Minibinder design against an Enterobacterales RNase A-like domain

The target is an RNase A-like domain-containing protein from Enterobacterales.

Target sequence: MGQLKLLEHESIAGAKGGGHTIAKHVAKSSEELLERLARSPGLQSASTFTDLRTAEYAISRALRVNHSLIKHWAQQPASANVLELTYQAGKAVGFGYRQGGAIQLTSNSVRVVLLKKIYNGKPYYILTAYPIIR

Starting binder: MTDEELLELALKIFRAVPFNTVLQVFDDLPDEFEDPETKREYVEIMREAPKLGKKEAEERLEKLLEKEKEKEKNN

Modelled complex:
């Protein structure tokens, strides 16, 4: 079984599609997250996985525990093109801030959003994923 | 991704993701609209979405998508 390589899901120049998890939610500084909240007042939180290795671990676990659901969803031609998943990792995967808050919050859980569109030989790709801030 | 394709993706997400998380997902979408006017209209819809509620925000996205489709017919 191959390990999740998040870069294979990520959008690159010239590609039709791909996700933005690395660009938006991997190894971001506190300053980057707070600036994101300042420019997006409707956004409830901003978060980051600690690093790429942590993101790949947490997302891989989320996909693995939801394997049957994802497989069924991907095979249905009439189903919604987007699937939202959550996963409780049981340990810290990253951190973030609430809109209007200055207290750094640790996150032990992950949201993963999949788009049913062929990308890099797979029937879906990870559109975004991030640690959940409650 | 073309501007039309970006708007179609936004609508698919809007319909599939719970509204209370929709703005987080939209903030993650590519914001590389080719037409600056389309970008301004999109950003305004997203900024107002919490006040508008799901139904009205979706309707405005649908109207913007229709406007983008009309540009394609005229070109």
């Amino acid at each position: 079984m191959g390990q999740l390589k998040l870069l294979e899901h990520e959008s690159i120049a010239g590609a039709k599609g791909g996700g933005h998890t690395i660009a938006k939610h991997v190894a971001k500084s506190s300053e980057e997250l707070l600036e994101r909240l300042a420019r997006s007042p409707g956004l409830q939180s901003a978060s980051t996985f600690t690093d790429l290795r942590t993101a790949e671990y947490a997302i891989s676990r989320a996909l693995r525990v939801n394997h049957s659901l994802i497989k069924h969803w991907a095979q249905q031609p009439a189903s919604a093109n987007v699937l939202e998943l959550t996963y409780q990792a049981g340990k810290a995967v990253g951190f973030g801030y609430r809109q209007g808050g200055a207290i750094q919050l640790t996150s032990n859980s992950v949201r993963v959003v999949l788009l049913k569109k062929i990308y890099n030989g797979k029937p879906y790709y990870i559109l975004t994923a991030y640690p959940i801030i409650r | 991704m073309t501007d039309e394709e970006l708007l179609e993706l936004a609508l698919k997400i809007f319909r599939a993701v719970p509204f209370n998380t929709v703005l987080q997902v939209f903030d993650d979408l590519p914001d590389e609209f080719e037409d600056p006017e389309t970008k301004r209209e999109y950003v305004e819809i997203m900024r107002e979405a919490p006040k508008l509620g799901k139904k009205e925000a979706e309707e405005r996205l649908e109207k913007l998508l229709e406007k983008e489709k009309e540009k394609e017919k005229n070109n």

All structures and outcomes here are computed, and none has been tested experimentally.

The first mutant is D27P+R47I. Binder D27, in helix 2, forms a salt bridge with target R36, hydrogen bonds to S40 and K24, and rests against L43; binder R47, in helix 3, has no stable contact. This mutant plausibly binds much worse than the starting design in the prediction. It has no reliable docked position. Proline removes the charge facing target R36 and may also distort the helix.

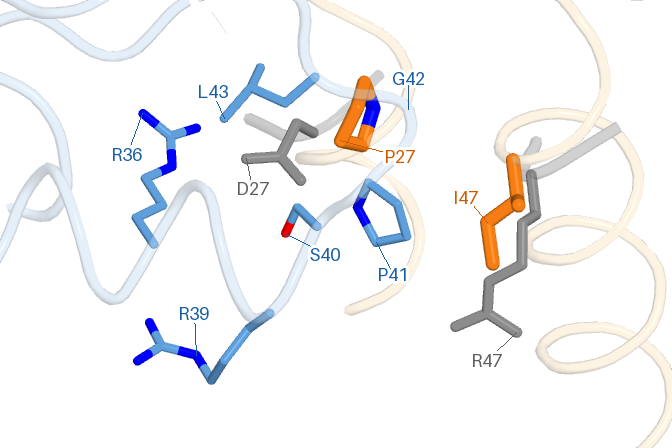
D27P+R47I near target R36, S40 and L43, with old side chains gray, new ones orange and target residues blue. Each close-up shows one of several predicted models, with close polar atoms joined by dashes; some don't hold up in repeat predictions, and the text doesn't count them.

V25A+D27L+R47F changes the same two binder positions, along with V25 in helix 2, which grazes target V113 and Y130. The modelled complex shows severely impaired binding, and its arrangement is uncertain. Leucine suits a helix but cannot pair with target R36, so lost polar contacts are a likely contributor.

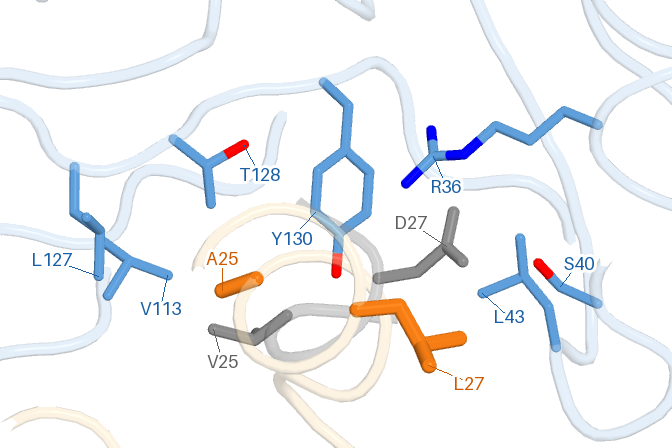
D27L and V25A with target R36, S40, V113 and Y130.

Q24A+D27T alters D27 and binder Q24, a helix 2 residue lying against target L43 and Y130. This variant is expected to bind less tightly than the starting design. No dependable pose emerges. Threonine is polar but uncharged, and alanine offers little packing surface, so either change could be responsible.

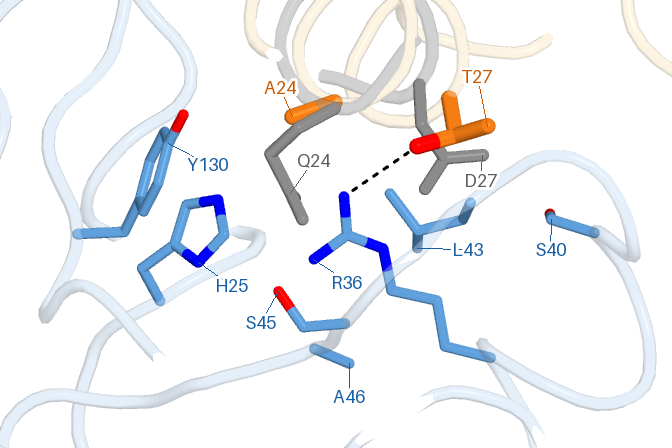
D27T and Q24A with target R36, S40, L43 and Y130.

N20S+T21K+L23Y changes the beginning of helix 2, where N20 brushes target Q44, T21 rests on target R111 and L23 covers target G42. The prediction is that it binds worse, and the model cannot place it with confidence. Lysine beside target R111 may be repelled, though the other changes could also contribute.

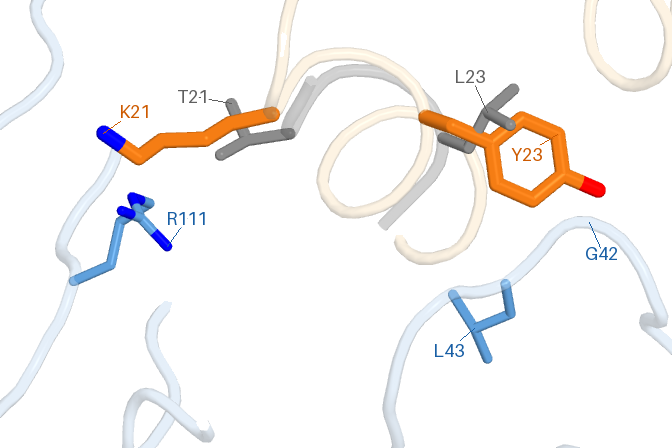
T21K and L23Y with target G42, L43 and R111.

L23M+Q24R replaces the binder residues over target G42, L43 and Y130. The computed complex shows impaired binding, with no trustworthy placement. One possible reason is that arginine adds positive charge near a target surface already bearing R36 and R111.

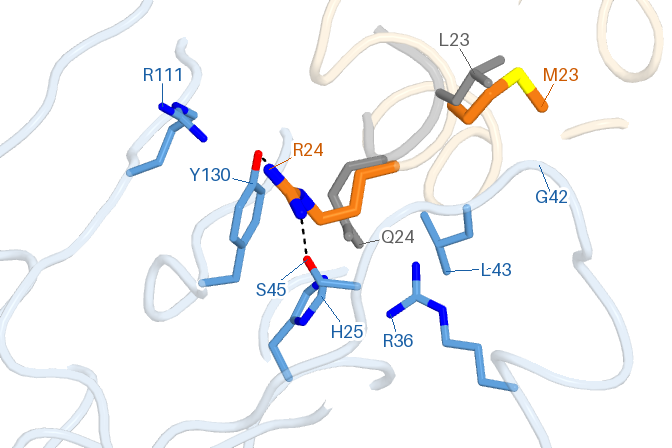
Q24R and L23M with target R36, G42, L43, R111 and Y130.

L23H+D28L changes the residue over target G42 and binder D28 in helix 2, which hydrogen bonds to target H25 and T128 and pairs with R36. The variant is predicted to bind far less tightly, and its pose is unresolved. Leucine can make none of those polar interactions, which probably matters, although L23H is not tested alone.

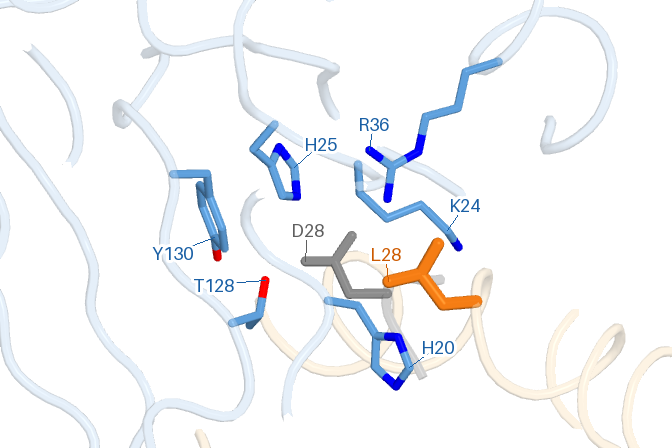
D28L, laid onto the earlier design's pose, with target H25, R36 and T128.

V17L+N20E changes V17, in the loop after helix 1, which just reaches target V82, and N20, which just reaches target Q44. With these in place, the binder is predicted to bind better, and it becomes the current lead. L17 packs against target V82, while E20 has no consistent partner. Binder T21 gains a hydrogen bond to target E84, and binder R47 settles on target P41. The longer leucine may fill the hydrophobic patch better, but the two changes cannot be separated.

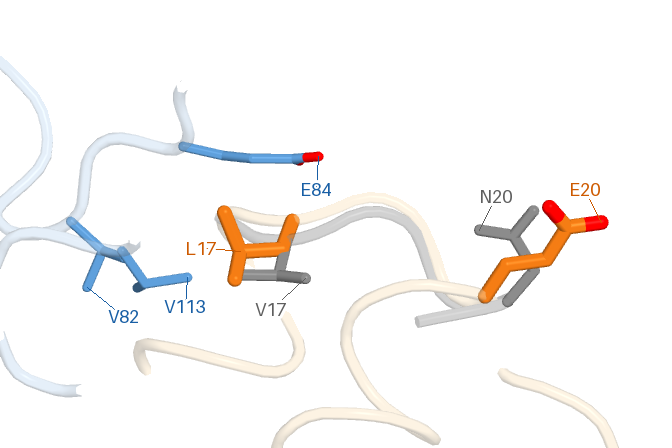
V17L+N20E with target V82, E84 and V113.

A16Y+L23F+D28M changes A16 in helix 1, which skims target V82, L23, now against target Q44, and D28, still bonded to target H25, T128 and R36. Predicted binding is greatly impaired relative to the current lead. Y16 hydrogen bonds to the target S79 backbone, F23 covers target G42 and L43, and M28 lies against target H20, K24 and T128. The added packing apparently cannot replace the aspartate's polar bonds.

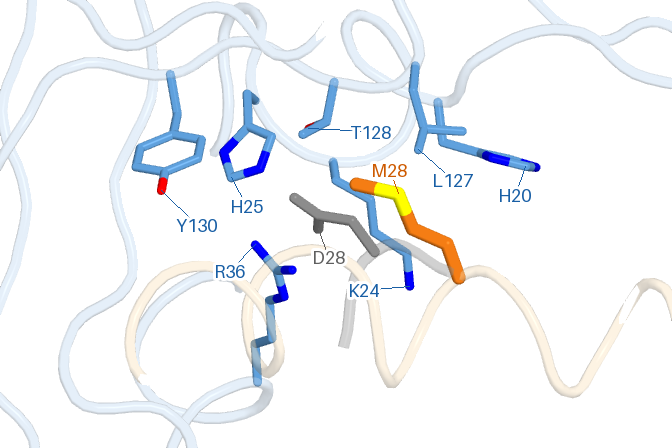
D28M with target H20, K24, H25, R36 and T128.

E32D+M46H changes E32 in helix 2, which has no regular target contact, and M46 in helix 3, which lightly touches target G42. The variant is expected to bind more tightly and becomes the current lead, retaining V17L+N20E. H46 packs on target G42 and L43, while D32 remains unengaged. A flat ring may suit the exposed backbone of this glycine-containing loop, though M46H is not isolated.

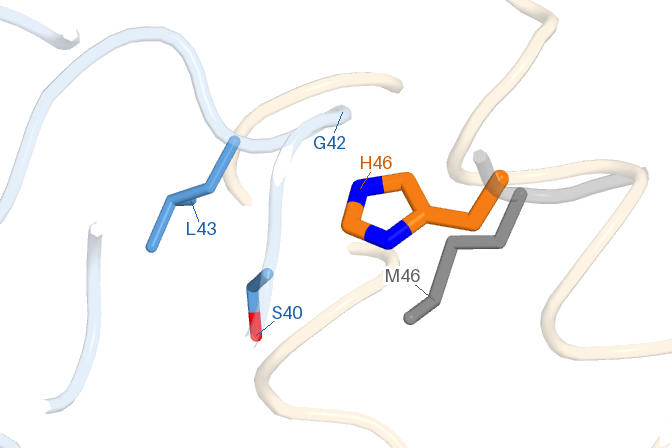
M46H with target S40, G42 and L43.

V25I+D28N+R47Y changes V25, now against target T128, D28 in its polar site, and R47 on target P41. The model suggests much worse binding and gives no credible pose. Asparagine keeps the size of aspartate without its charge, so losing the salt bridge to target R36 is a possible cause, alongside either companion change.

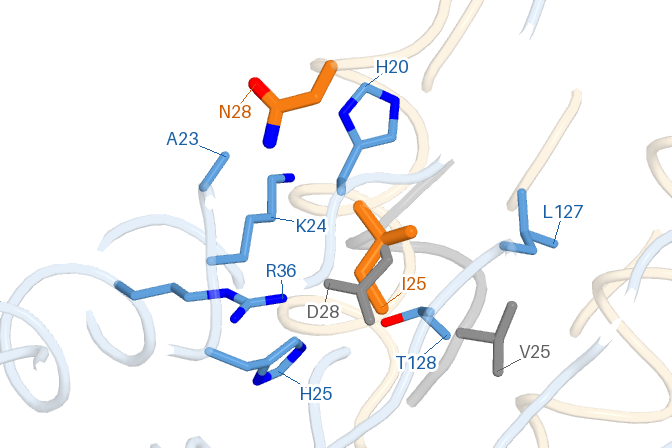
D28N and V25I, laid onto the earlier design's pose, with target H25, R36, L127 and T128.

P50Q+L52I changes two helix 3 residues: P50 sits on target G42, and L52 has no lasting contact. The complex shows essentially unchanged predicted binding, so the current lead stays. Q50 only grazes target Q44 and I52 remains uninvolved, suggesting that little is lost or gained.

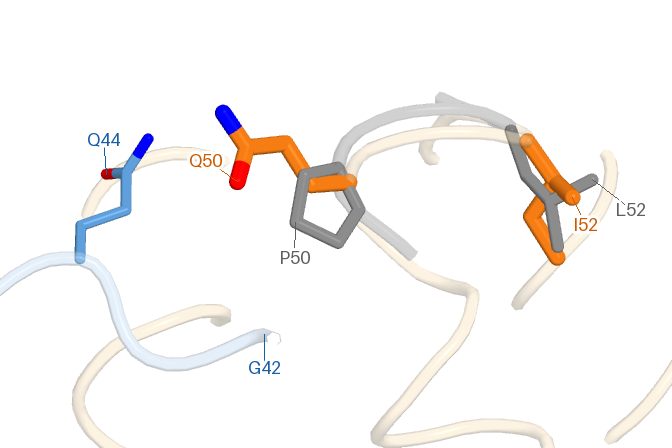
P50Q+L52I with target G42 and Q44.

L29I+P50Q combines the same replacement over target G42 with a change to L29 in helix 2, which packs on target L127. It is expected to bind about as well as the current lead and is not kept. Q50 now hydrogen bonds to target Q44, but I29 loses its contact, and binder I13 and A16 leave target V82. The gains and losses may cancel.

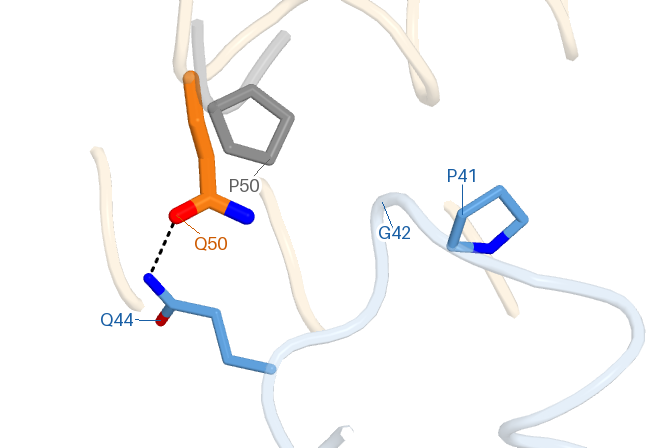
P50Q with target P41, G42 and Q44.

P18R+D28E changes loop residue P18, which brushes target E84, and D28, which holds target H25, T128 and R36. In the model it binds about the same, and the current lead is retained. E28 preserves the hydrogen bonds and salt bridge, suggesting that this site accepts a longer acid. R18 comes close to the like-charged target R111, while binder E20 gains a salt bridge to that arginine, so opposing effects may be hidden here.

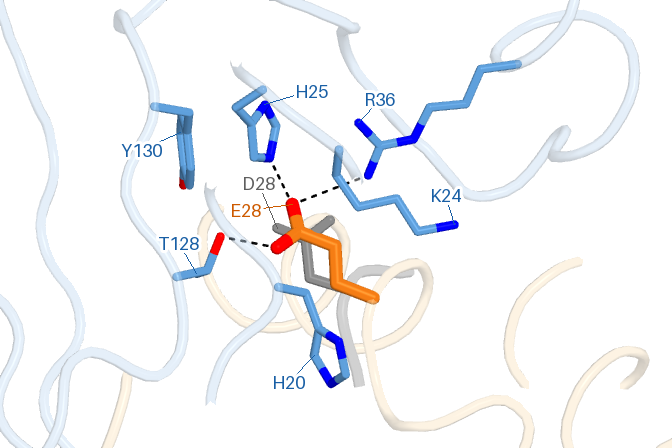
D28E with target H20, K24, H25, R36 and T128.

T21Q+D28L changes T21, hydrogen bonded to target E84, and D28, bonded to target H25, T128 and R36. Computed binding is sharply impaired. Q21 packs on target E84 and R111 without the hydrogen bond, and L28 touches target H20, K24 and T128 without any polar bonds. Binder D31 and D32 find partners in target K24 and H20, apparently too little to compensate. Every mutant so far lacking an acid at binder position 28 fares much worse in the predictions.

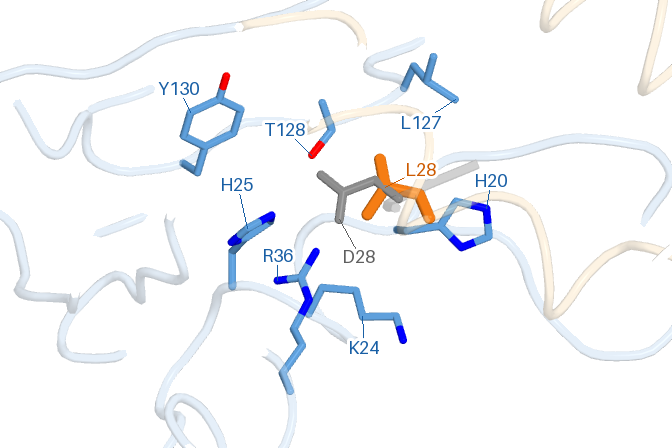
D28L with target H20, K24, H25, R36 and T128.

L23E+R47Y replaces L23, against target Q44, and R47, against target P41. The variant is predicted to bind far less tightly than the current lead. Both new side chains only skim the target's P41–Q44 loop, and binder Q24 loses its hydrogen bonds to target S45. Looser packing over this loop may explain the drop, with neither change singled out.

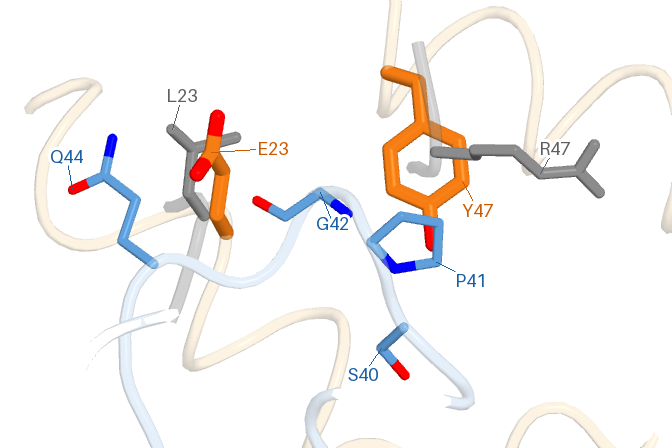
L23E+R47Y with target S40, P41, G42 and Q44.

K12R+Q24P changes K12 in helix 1, which barely reaches target N81, and Q24, which now hydrogen bonds to target Q44 and S45 and packs on Y130. It plausibly binds much worse, according to the model. R12 remains peripheral, and P24 touches target L43 and Y130 without hydrogen bonding. Binder T21 also loses its bond to target E84. Proline may be disturbing helix 2 as well as removing the glutamine's bonds.

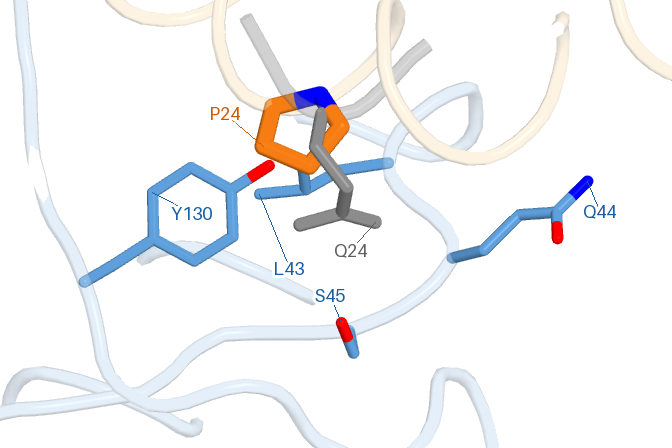
Q24P with target L43, Q44, S45 and Y130.

Q24M+P50V changes that same glutamine, with its bonds to target Q44 and S45, and the proline on target G42. The modelled complex shows roughly unchanged binding, and the current lead stands. M24 packs against target H25, L43 and Y130, while V50 scarcely touches target G42. The glutamine's hydrogen bonds therefore seem dispensable when a long, uncharged, helix-friendly side chain fills the space.

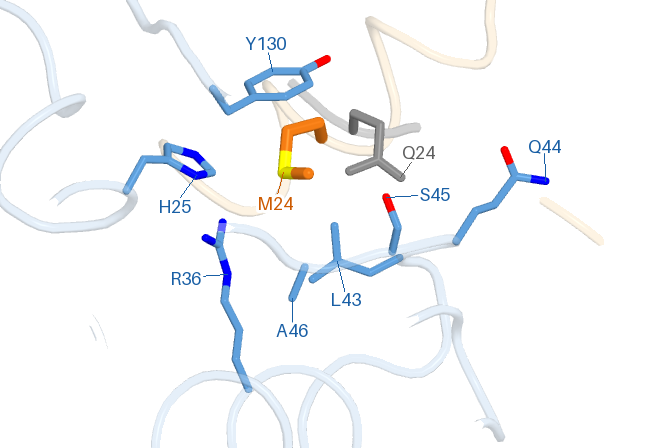
Q24M with target H25, L43, Q44, S45 and Y130.

P18S+P30K+P50Q replaces three binder prolines: P18 grazes target E84, P30 in helix 2 grazes target H20, and P50 rests on target G42. The variant is expected to bind much more tightly and becomes the current lead. S18 hydrogen bonds to target E84 through both backbone and side chain, K30 bonds to target S40, and Q50 bonds to target Q44 and the G42 backbone. Binder L17 extends its packing to target E84 and V113, and binder E20 pairs with target R111. Replacing prolines supplies hydrogen bond donors and may let the backbone settle. P50Q gives no net gain in earlier combinations, so the improvement probably involves the other changes too.

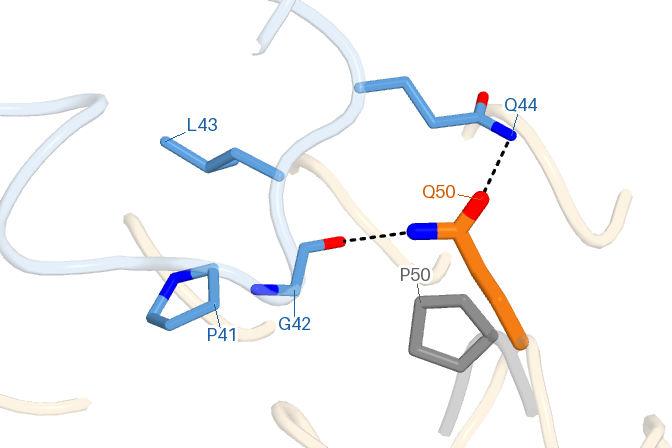
P50Q with target P41, G42, L43 and Q44.

This mutant is the best design overall, with a confidently modelled interface and much better predicted binding than the start. It carries V17L+P18S+N20E+P30K+E32D+M46H+P50Q.

Final binder: MTDEELLELALKIFRALSFETVLQVFDDLKDDFEDPETKREYVEIHREAQKLGKKEAEERLEKLLEKEKEKEKNN

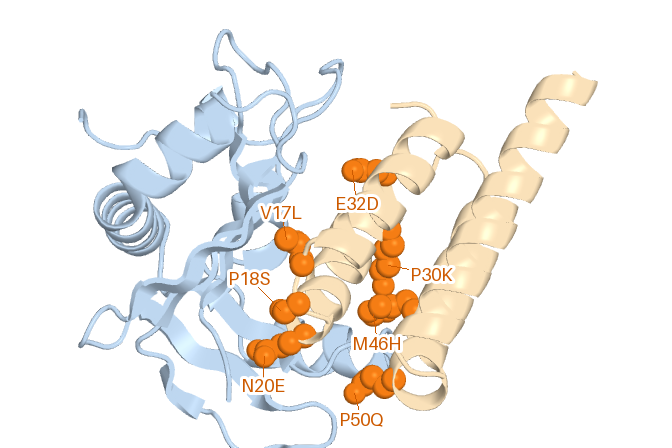
The final complex, with the target pale blue, the binder pale orange and side chains that differ from the start as orange spheres.

The predictions favor an acidic helix 2 facing the target's basic and polar residues. Binder D27 pairs with target R36 and bonds to S40, while position 28, as aspartate or glutamate, engages target R36, H25 and T128. Binder E20 adds salt bridges to target R111 and R134, and binder D31 pairs with target K24.

Around this center, the models favor leucine at binder position 17 against target V82 and V113, supported by binder L9, I13 and L29 on target L115, V82 and L127. Small hydroxyl side chains at binder positions 18 and 21 suit target E84. The target's P41–Q44 loop accommodates binder L23, H46 and R47 for packing and Q50 for hydrogen bonding, with binder K30 reaching target S40 beside it. Binder position 24 accepts glutamine or methionine against target Y130.

The predictions argue against uncharged replacements at binder positions 27 and 28, proline at 24 or 27, and, more tentatively, positive charge at 21 or 24 and glutamate at 23. Every mutant combines changes, so these preferences for individual positions remain inferences.